# Fitting a minibinder to the ribonuclease VapC

The site on this VapC ribonuclease, from the PVC group of bacteria, poses a problem of mixed chemistry. Its helices and loops present hydrophobic side chains alongside histidines, aspartates and lysines, so a binder must cover greasy surface while accommodating polar and charged neighbors.

Target sequence: MTASGVSLVDANVWLALAVGTHFHHAPARSWFDGQLDGSCAFCRITQLALLRHLTNSKVMGSSDVQSQGQAWQTYENIRADPRVVYLDEPIGLTPVFKLLTHSSSPAHKQWTDAYLAAFAECLSLEVVTFDTGFKASPGQHVRLLTPNP

Starting minibinder, 66 residues: SKREKIDRVIELYDENDGEVYFFVPLRDGERQFVDLVSMSKEEAREFLRSFDDAQLRRAIEAAEDQ

Here is the predicted structure of the unmutated complex.
């Protein structure tokens, strides 16, 4: 149970909400429909991830890929929902982030998930994700959405 | 060759921590946006066995650009 009642929403959930033909659109929509006002947070990293994917023709396909202007509009449409907020990076994130990322191996794919875990830990947020491999901080609440709710 | 393409997608799945997105054309002209992130490696491999060669090439191309 989170102390704040706010969830840090992973980019794969935002993308599923934004793209109506997304494999996970229905479960993302079902979860989102039940959320309270102000309870679903973007941060800079998830905002950037959404914008980057929407503008990538290899991801979206040539017929659906968005211009940067269109991607901003998609993001702003999501932000217009009263359930959605943006949270600035918390002061004190770096020590938590470093603690989660001192592996003896390169582990170059861990950076974003560890950042989100640290962000959520600093603010006592739940993380919401489809990523079955999301590596949470000890005791951190993770809401794992499934494709077949 | 199909097995080799599936192996390549799974390699890219590992490199991208399971986050592989791409469109698959459907028979009625609609498109499905596939996201492997909710699947284990074994589930993803089995799922990809249903793909044809063109679908697998699209998946590889998309994953390499992510």
């Amino acid at each position: 149970m989170t102390a704040s009642g706010v969830s840090l929403v992973d980019a794969n959930v935002w993308l599923a909400l934004a793209v109506g033909t997304h494999f996970h659109h229905a479960p993302a929509r079902s979860w989102f429909d039940g959320q309270l006002d102000g309870s679903c947070a973007f941060c800079r990293i998830t905002q950037l991830a959404l914008l980057r994917h929407l503008t990538n023709s290899k991801v979206m396909g040539s017929s659906d890929v968005q211009s940067q202007g269109q991607a901003w509009q998609t993001y702003e449409n999501i932000r217009a929902d009263p359930r959605v907020v943006y949270l600035d990076e918390p002061i004190g994130l770096t020590p938590v982030f470093k603690l989660l990322t001192h592996s003896s191996s390169p582990a170059h794919k861990q950076w974003t998930d560890a950042y989100l875990a640290a962000f959520a830990e600093c603010l006592s947020l739940e993380v919401v994700t489809f990523d079955t491999g999301f590596k949470a901080s000890p005791g951190q609440h993770v809401r794992l959405l499934t494709p077949n709710p | 060759s199909k097995r080799e393409k599936i192996d390549r997608v799974i390699e890219l799945y590992d490199e991208n921590d399971g986050e592989v997105y791409f469109f698959v054309p459907l028979r009625d002209g609609e498109r499905q946006f596939v996201d492997l992130v909710s699947m284990s490696k074994e589930e993803a491999r089995e799922f990809l066995r249903s793909f044809d060669d063109a679908q697998l090439r699209r998946a590889i191309e998309a994953a390499e650009d992510q």

Every structure and every effect on binding described here was computed, not measured. Each step tested one mutation in the current lead, the best design up to that point.

## Step 1: D35I

The predicted effect of D35I on binding was sharply downward. Asp35, on the binder's second strand, had hydrogen-bonded to the target's His22 and rested against His24. Isoleucine cannot make that bond, which may explain the loss, although the variant gave no reliable pose to inspect.

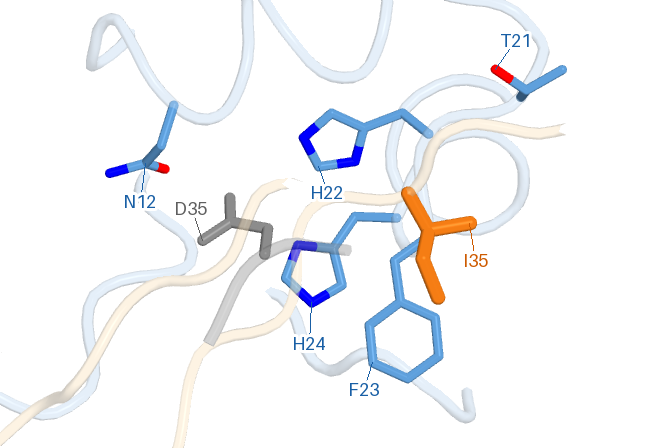
D35I overlaid on the earlier pose near target His22 and His24, with the old side chain gray, the new one orange and target residues blue. In every panel, a dashed line is a polar contact in that particular model; the text goes by what most predictions agree on, which may be fewer bonds.

## Step 2: R31K

R31K seemed inconsequential for predicted binding. On the second strand, lysine reproduced arginine's hydrogen bond to the target's Ser63 and its salt bridge to Asp64, suggesting that either cation served. Arg31 stayed.

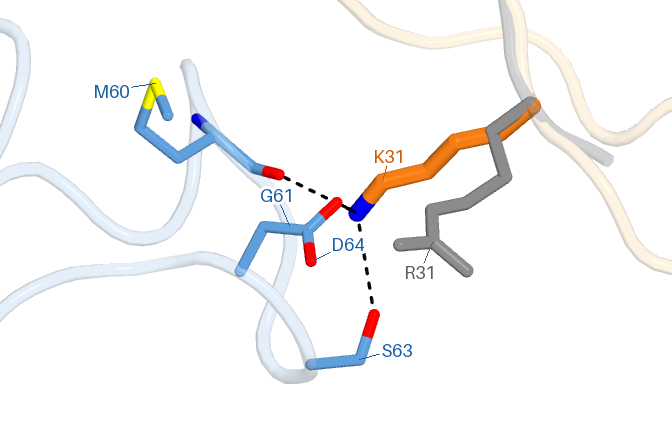
R31K beside target Ser63 and Asp64.

## Step 3: A62W

Upon A62W, the complex was predicted to form less readily. Ala62, in the binder's third helix, had sat against the target's Lys58. The bulky indole perhaps found no room there, but the variant's placement was too uncertain to tell.

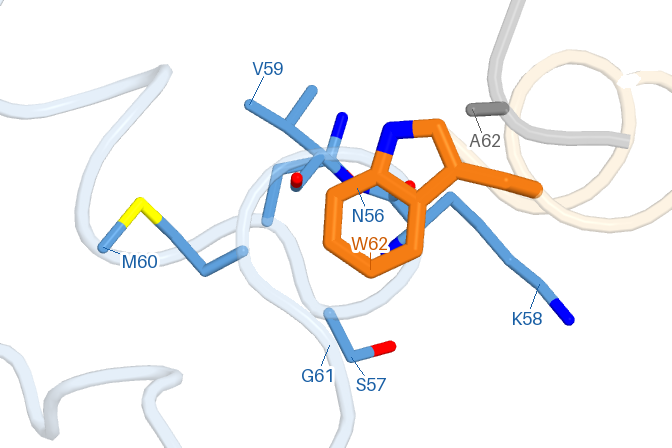
A62W superimposed on the earlier pose near target Lys58 and Val59.

## Step 4: F33Q

The F33Q variant was expected to lose affinity. Phe33, on the second strand, had nestled among the target's Leu15, Val19, His22, Val59 and Met60, while its backbone paired with target Thr21 and Phe23. No dependable pose emerged for glutamine, whose polar amide probably suited this largely hydrophobic pocket poorly.

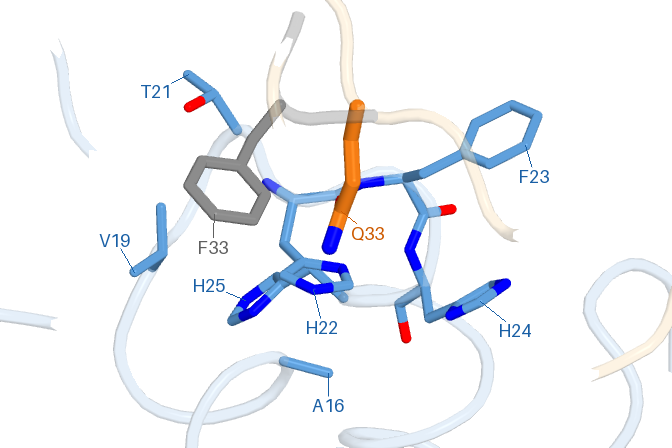
F33Q placed on the earlier pose near target Val19, Thr21, His22 and Phe23.

## Step 5: F23M

F23M moved predicted binding strongly upward and entered the current lead. On the binder's first strand, methionine kept phenylalanine's packing against the target's Met60 and Asp64, and a backbone hydrogen bond to target Val59 appeared. Elsewhere, binder Arg58 reached the backbone of target Lys58, while binder Gln32 and Ala62 each lost a contact. A flexible side chain may have settled onto this surface more easily than a rigid ring.

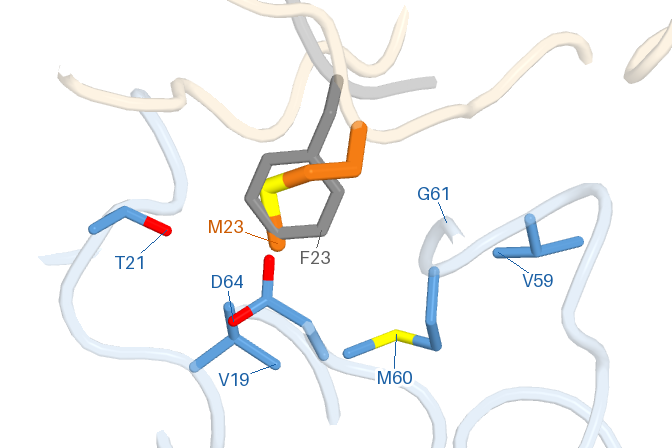
F23M among target Val59, Met60 and Asp64.

## Step 6: R58I

R58I appeared favorable to modelled binding and was carried forward. The third-helix arginine had hydrogen-bonded to the backbone of the target's Lys58, whereas isoleucine made no lasting contact with the target. The contacts therefore did not explain the gain.

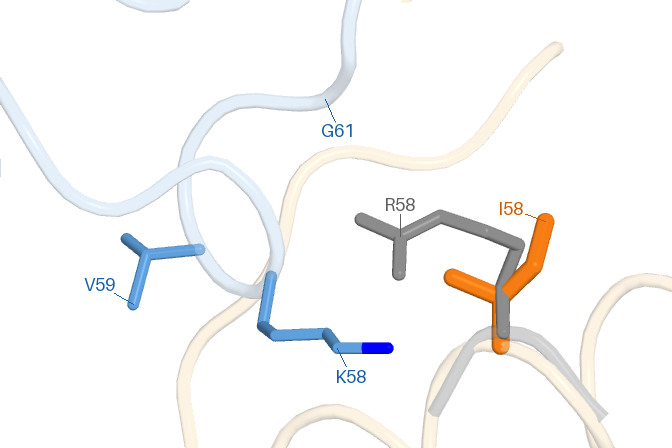
R58I near target Lys58, Val59 and Gly61.

## Step 7: F33L

With F33L, the modelled complex formed less readily. Leucine preserved the backbone pairing and most of the pocket contacts but no longer reached the target's Met60. Binder Tyr21, Asp65 and Gln66 also lost hydrogen bonds. Taken with F33Q, this suggested that the pocket needed both the hydrophobicity and the size of phenylalanine.

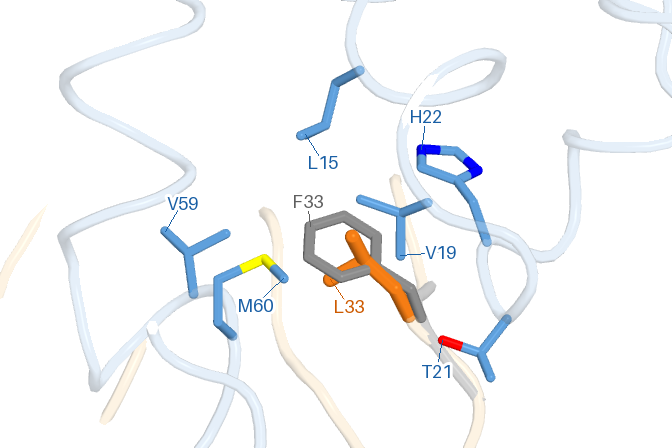
F33L among target Leu15, Val19, His22, Val59 and Met60.

## Step 8: I58Q

The I58Q variant was predicted to lose affinity. Glutamine restored the hydrogen bond to the backbone of target Lys58 that isoleucine lacked. Both residues that made this bond thus fared worse than isoleucine, hinting that it did not repay the cost of fixing a long polar side chain in place.

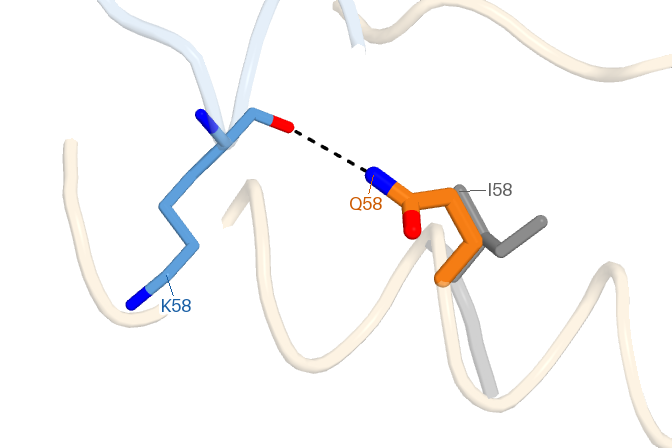
I58Q beside target Lys58.

## Step 9: M23F

Predicted binding went steeply downward with the reversion M23F. Phenylalanine kept the packing on the target's Met60 and Asp64, added target Val19 and retained the backbone bond to Val59. That bond could not, then, account for methionine's advantage, which more plausibly lay in side-chain fit.

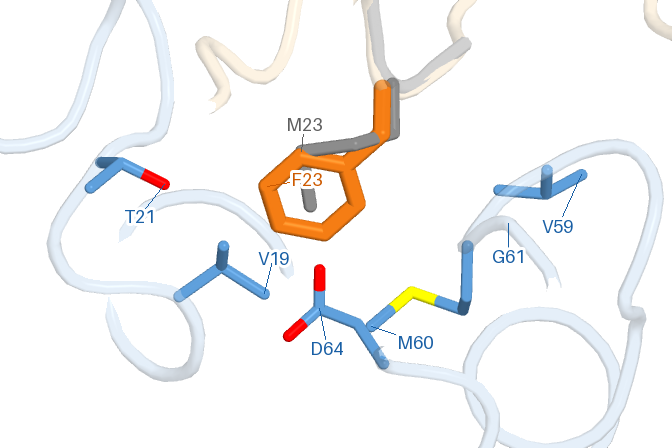
M23F among target Val19, Val59, Met60 and Asp64.

## Step 10: F22I

F22I looked highly unfavorable to computed binding. Binder Phe22, on the first strand, had only grazed the target's Lys58 and Val59, and isoleucine grazed Val59 alone. However, neighboring Tyr21 traded its hydrogen bond to target His53 and its packing on Val59 for contacts with Asn12 and Leu15. The ring may have supported the binder's own structure, since its direct contacts hardly explained so large a loss.

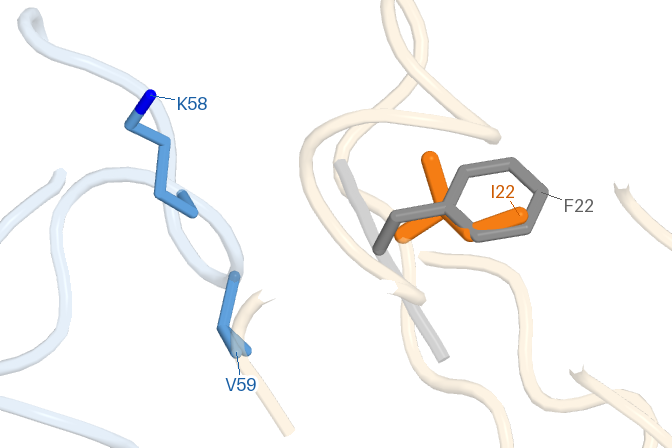
F22I near target Lys58 and Val59.

## Step 11: E19K

Upon E19K, the complex was predicted to form more readily, and the variant became the current lead. Glu19, in a binder loop, had held a negative charge close to the target's Asp113 and Asp131. Lysine formed salt bridges with both, so turning repulsion into attraction was the likely benefit. Binder Tyr21 shifted much as it had with F22I, making that shift alone a poor explanation for the previous loss.

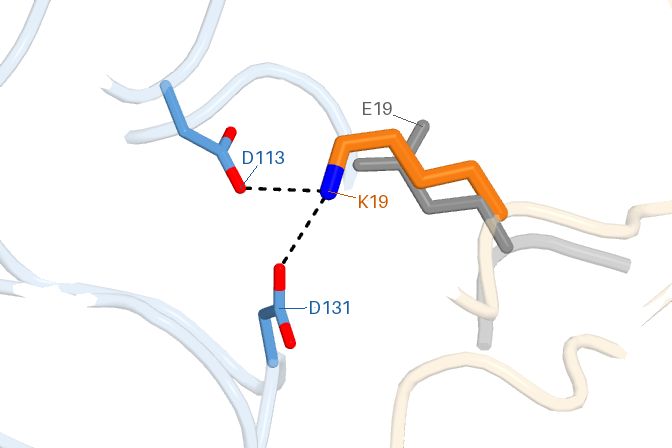
E19K beside target Asp113 and Asp131.

## Step 12: M39T

The M39T variant was expected to bind more weakly. Met39, in the loop after the second strand, had lain against the target's Phe23. Threonine lost that contact and merely brushed target Thr132, probably being too short to help cover the aromatic ring.

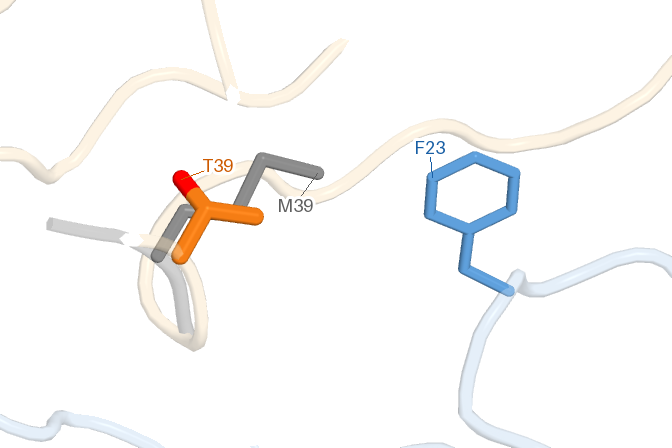
M39T near target Phe23.

## Step 13: M23F

Tried again with Lys19 present, M23F sent predicted binding downward, though less steeply than before. Both residues packed on the target's Met60 and Asp64 and made the backbone bond to Val59. The preference for methionine persisted without any clear explanation in those contacts.

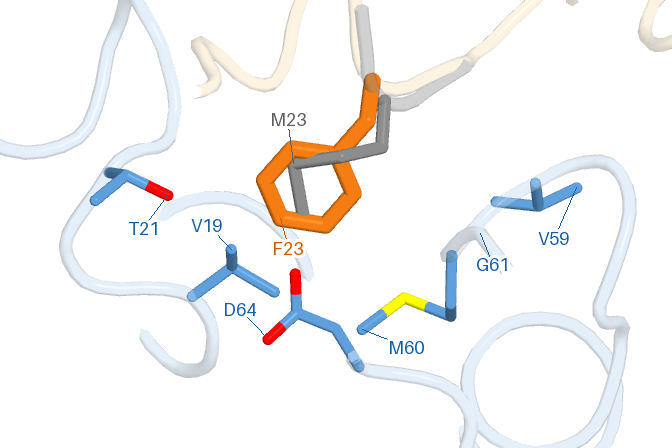
M23F near target Val59, Met60 and Asp64.

## Step 14: Y21L

Y21L seemed to matter little for predicted binding. The first-strand tyrosine had packed on the target's Asn12, Leu15 and His53, while leucine kept His53 and exchanged the others for Val59. This patch apparently accepted either way of covering it, and Tyr21 was retained.

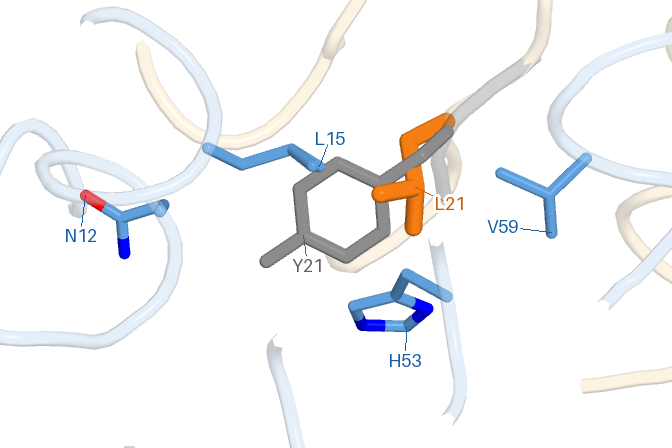
Y21L among target Asn12, Leu15, His53 and Val59.

## Step 15: R31K

With R31K in this later background, the modelled complex formed about as readily. Lysine maintained the salt bridge to the target's Asp64 and hydrogen-bonded to Ser63, which arginine was now only touching. The shared charge again seemed to be what counted, and Arg31 remained.

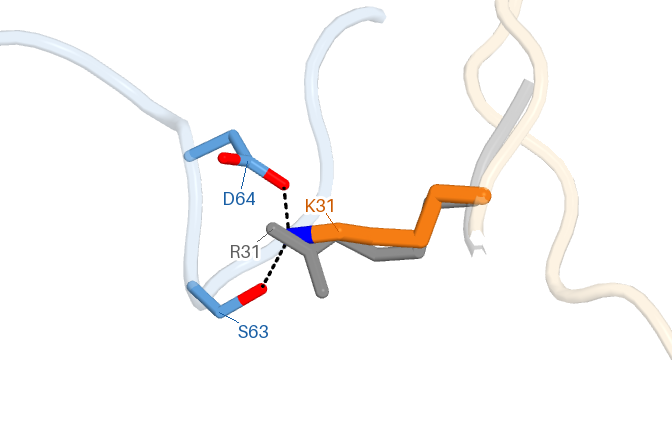
R31K next to target Ser63 and Asp64.

## Step 16: D65S

The D65S variant was predicted to gain affinity and became the current lead. At the end of the third helix, serine kept aspartate's hydrogen bond to the target's Asn56 and its packing on Lys58. The unchanged contacts left the gain unexplained, although a neutral hydroxyl may have been cheaper to strip of water than a carboxylate.

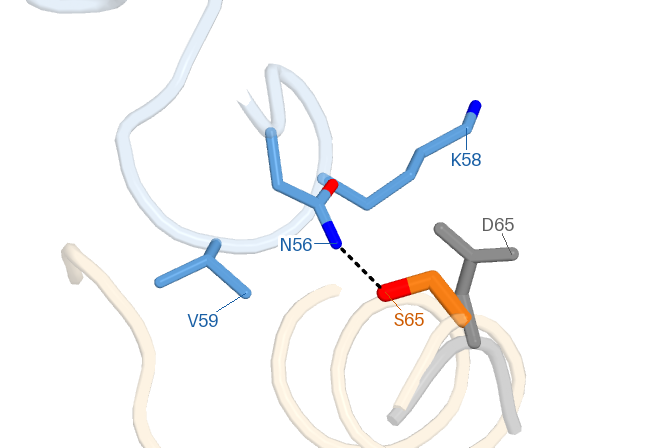
D65S near target Asn56, Lys58 and Val59.

## Step 17: V37N

The predicted direction for V37N was sharply downward. Val37, in a binder loop, had packed on the target's Asn12 and Asp131 and made a backbone hydrogen bond with Thr132. Asparagine hydrogen-bonded to Asn12 and Asp131 but lost the backbone link. The new bonds apparently could not replace valine's compact fit and main-chain anchoring.

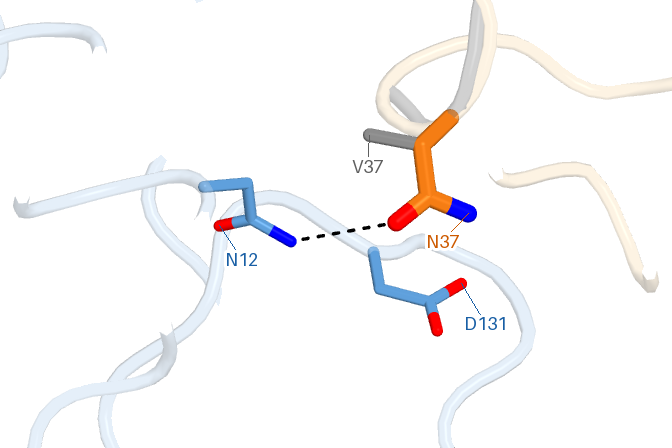
V37N beside target Asn12 and Asp131.

## The final design

The best design overall came from step 16 and carried E19K, F23M, R58I and D65S. It was predicted to bind far better than the starting minibinder, with a confidently modelled interface.

Final sequence: SKREKIDRVIELYDENDGKVYFMVPLRDGERQFVDLVSMSKEEAREFLRSFDDAQLRIAIEAAESQ

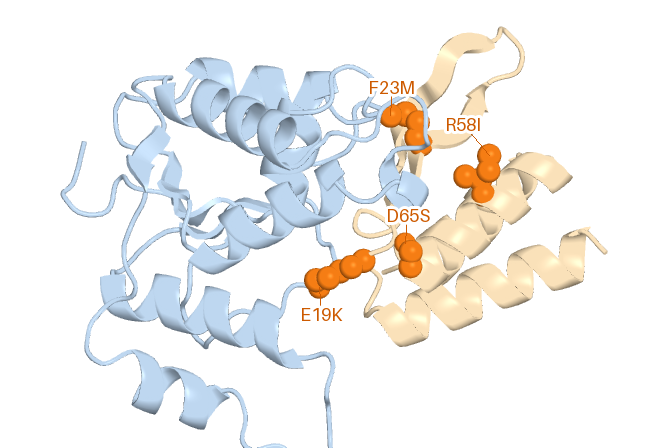
The final complex, with the target pale blue, the binder pale orange and side chains that differ from the start as orange spheres.

## What this target wants from a binder

The predictions favored a hydrophobic center held by backbone hydrogen bonds. Binder Phe33 filled the pocket lined by the target's Leu15, Val19, His22, Val59 and Met60. Methionine was preferred at binder position 23, against target Met60, and at 39, against target Phe23. Binder Val37 anchored its loop at target Thr132, while position 21 accepted tyrosine or leucine.

Around this center, the models favored positive charges facing the target's aspartates: lysine at binder position 19 for Asp113 and Asp131, and arginine or lysine at 31 for Asp64. They also preferred aspartate at binder position 35, serine at 65, and Phe22 and Ile58 despite their scant contact with the target.

The predictions argued against a smaller or polar residue at binder position 33, phenylalanine at 23, glutamate at 19, isoleucine at 22 or 35, threonine at 39 and tryptophan at 62. Polar side chains at 37 and 58 also fared worse despite making hydrogen bonds, so an added bond was not in itself a sign of better predicted binding.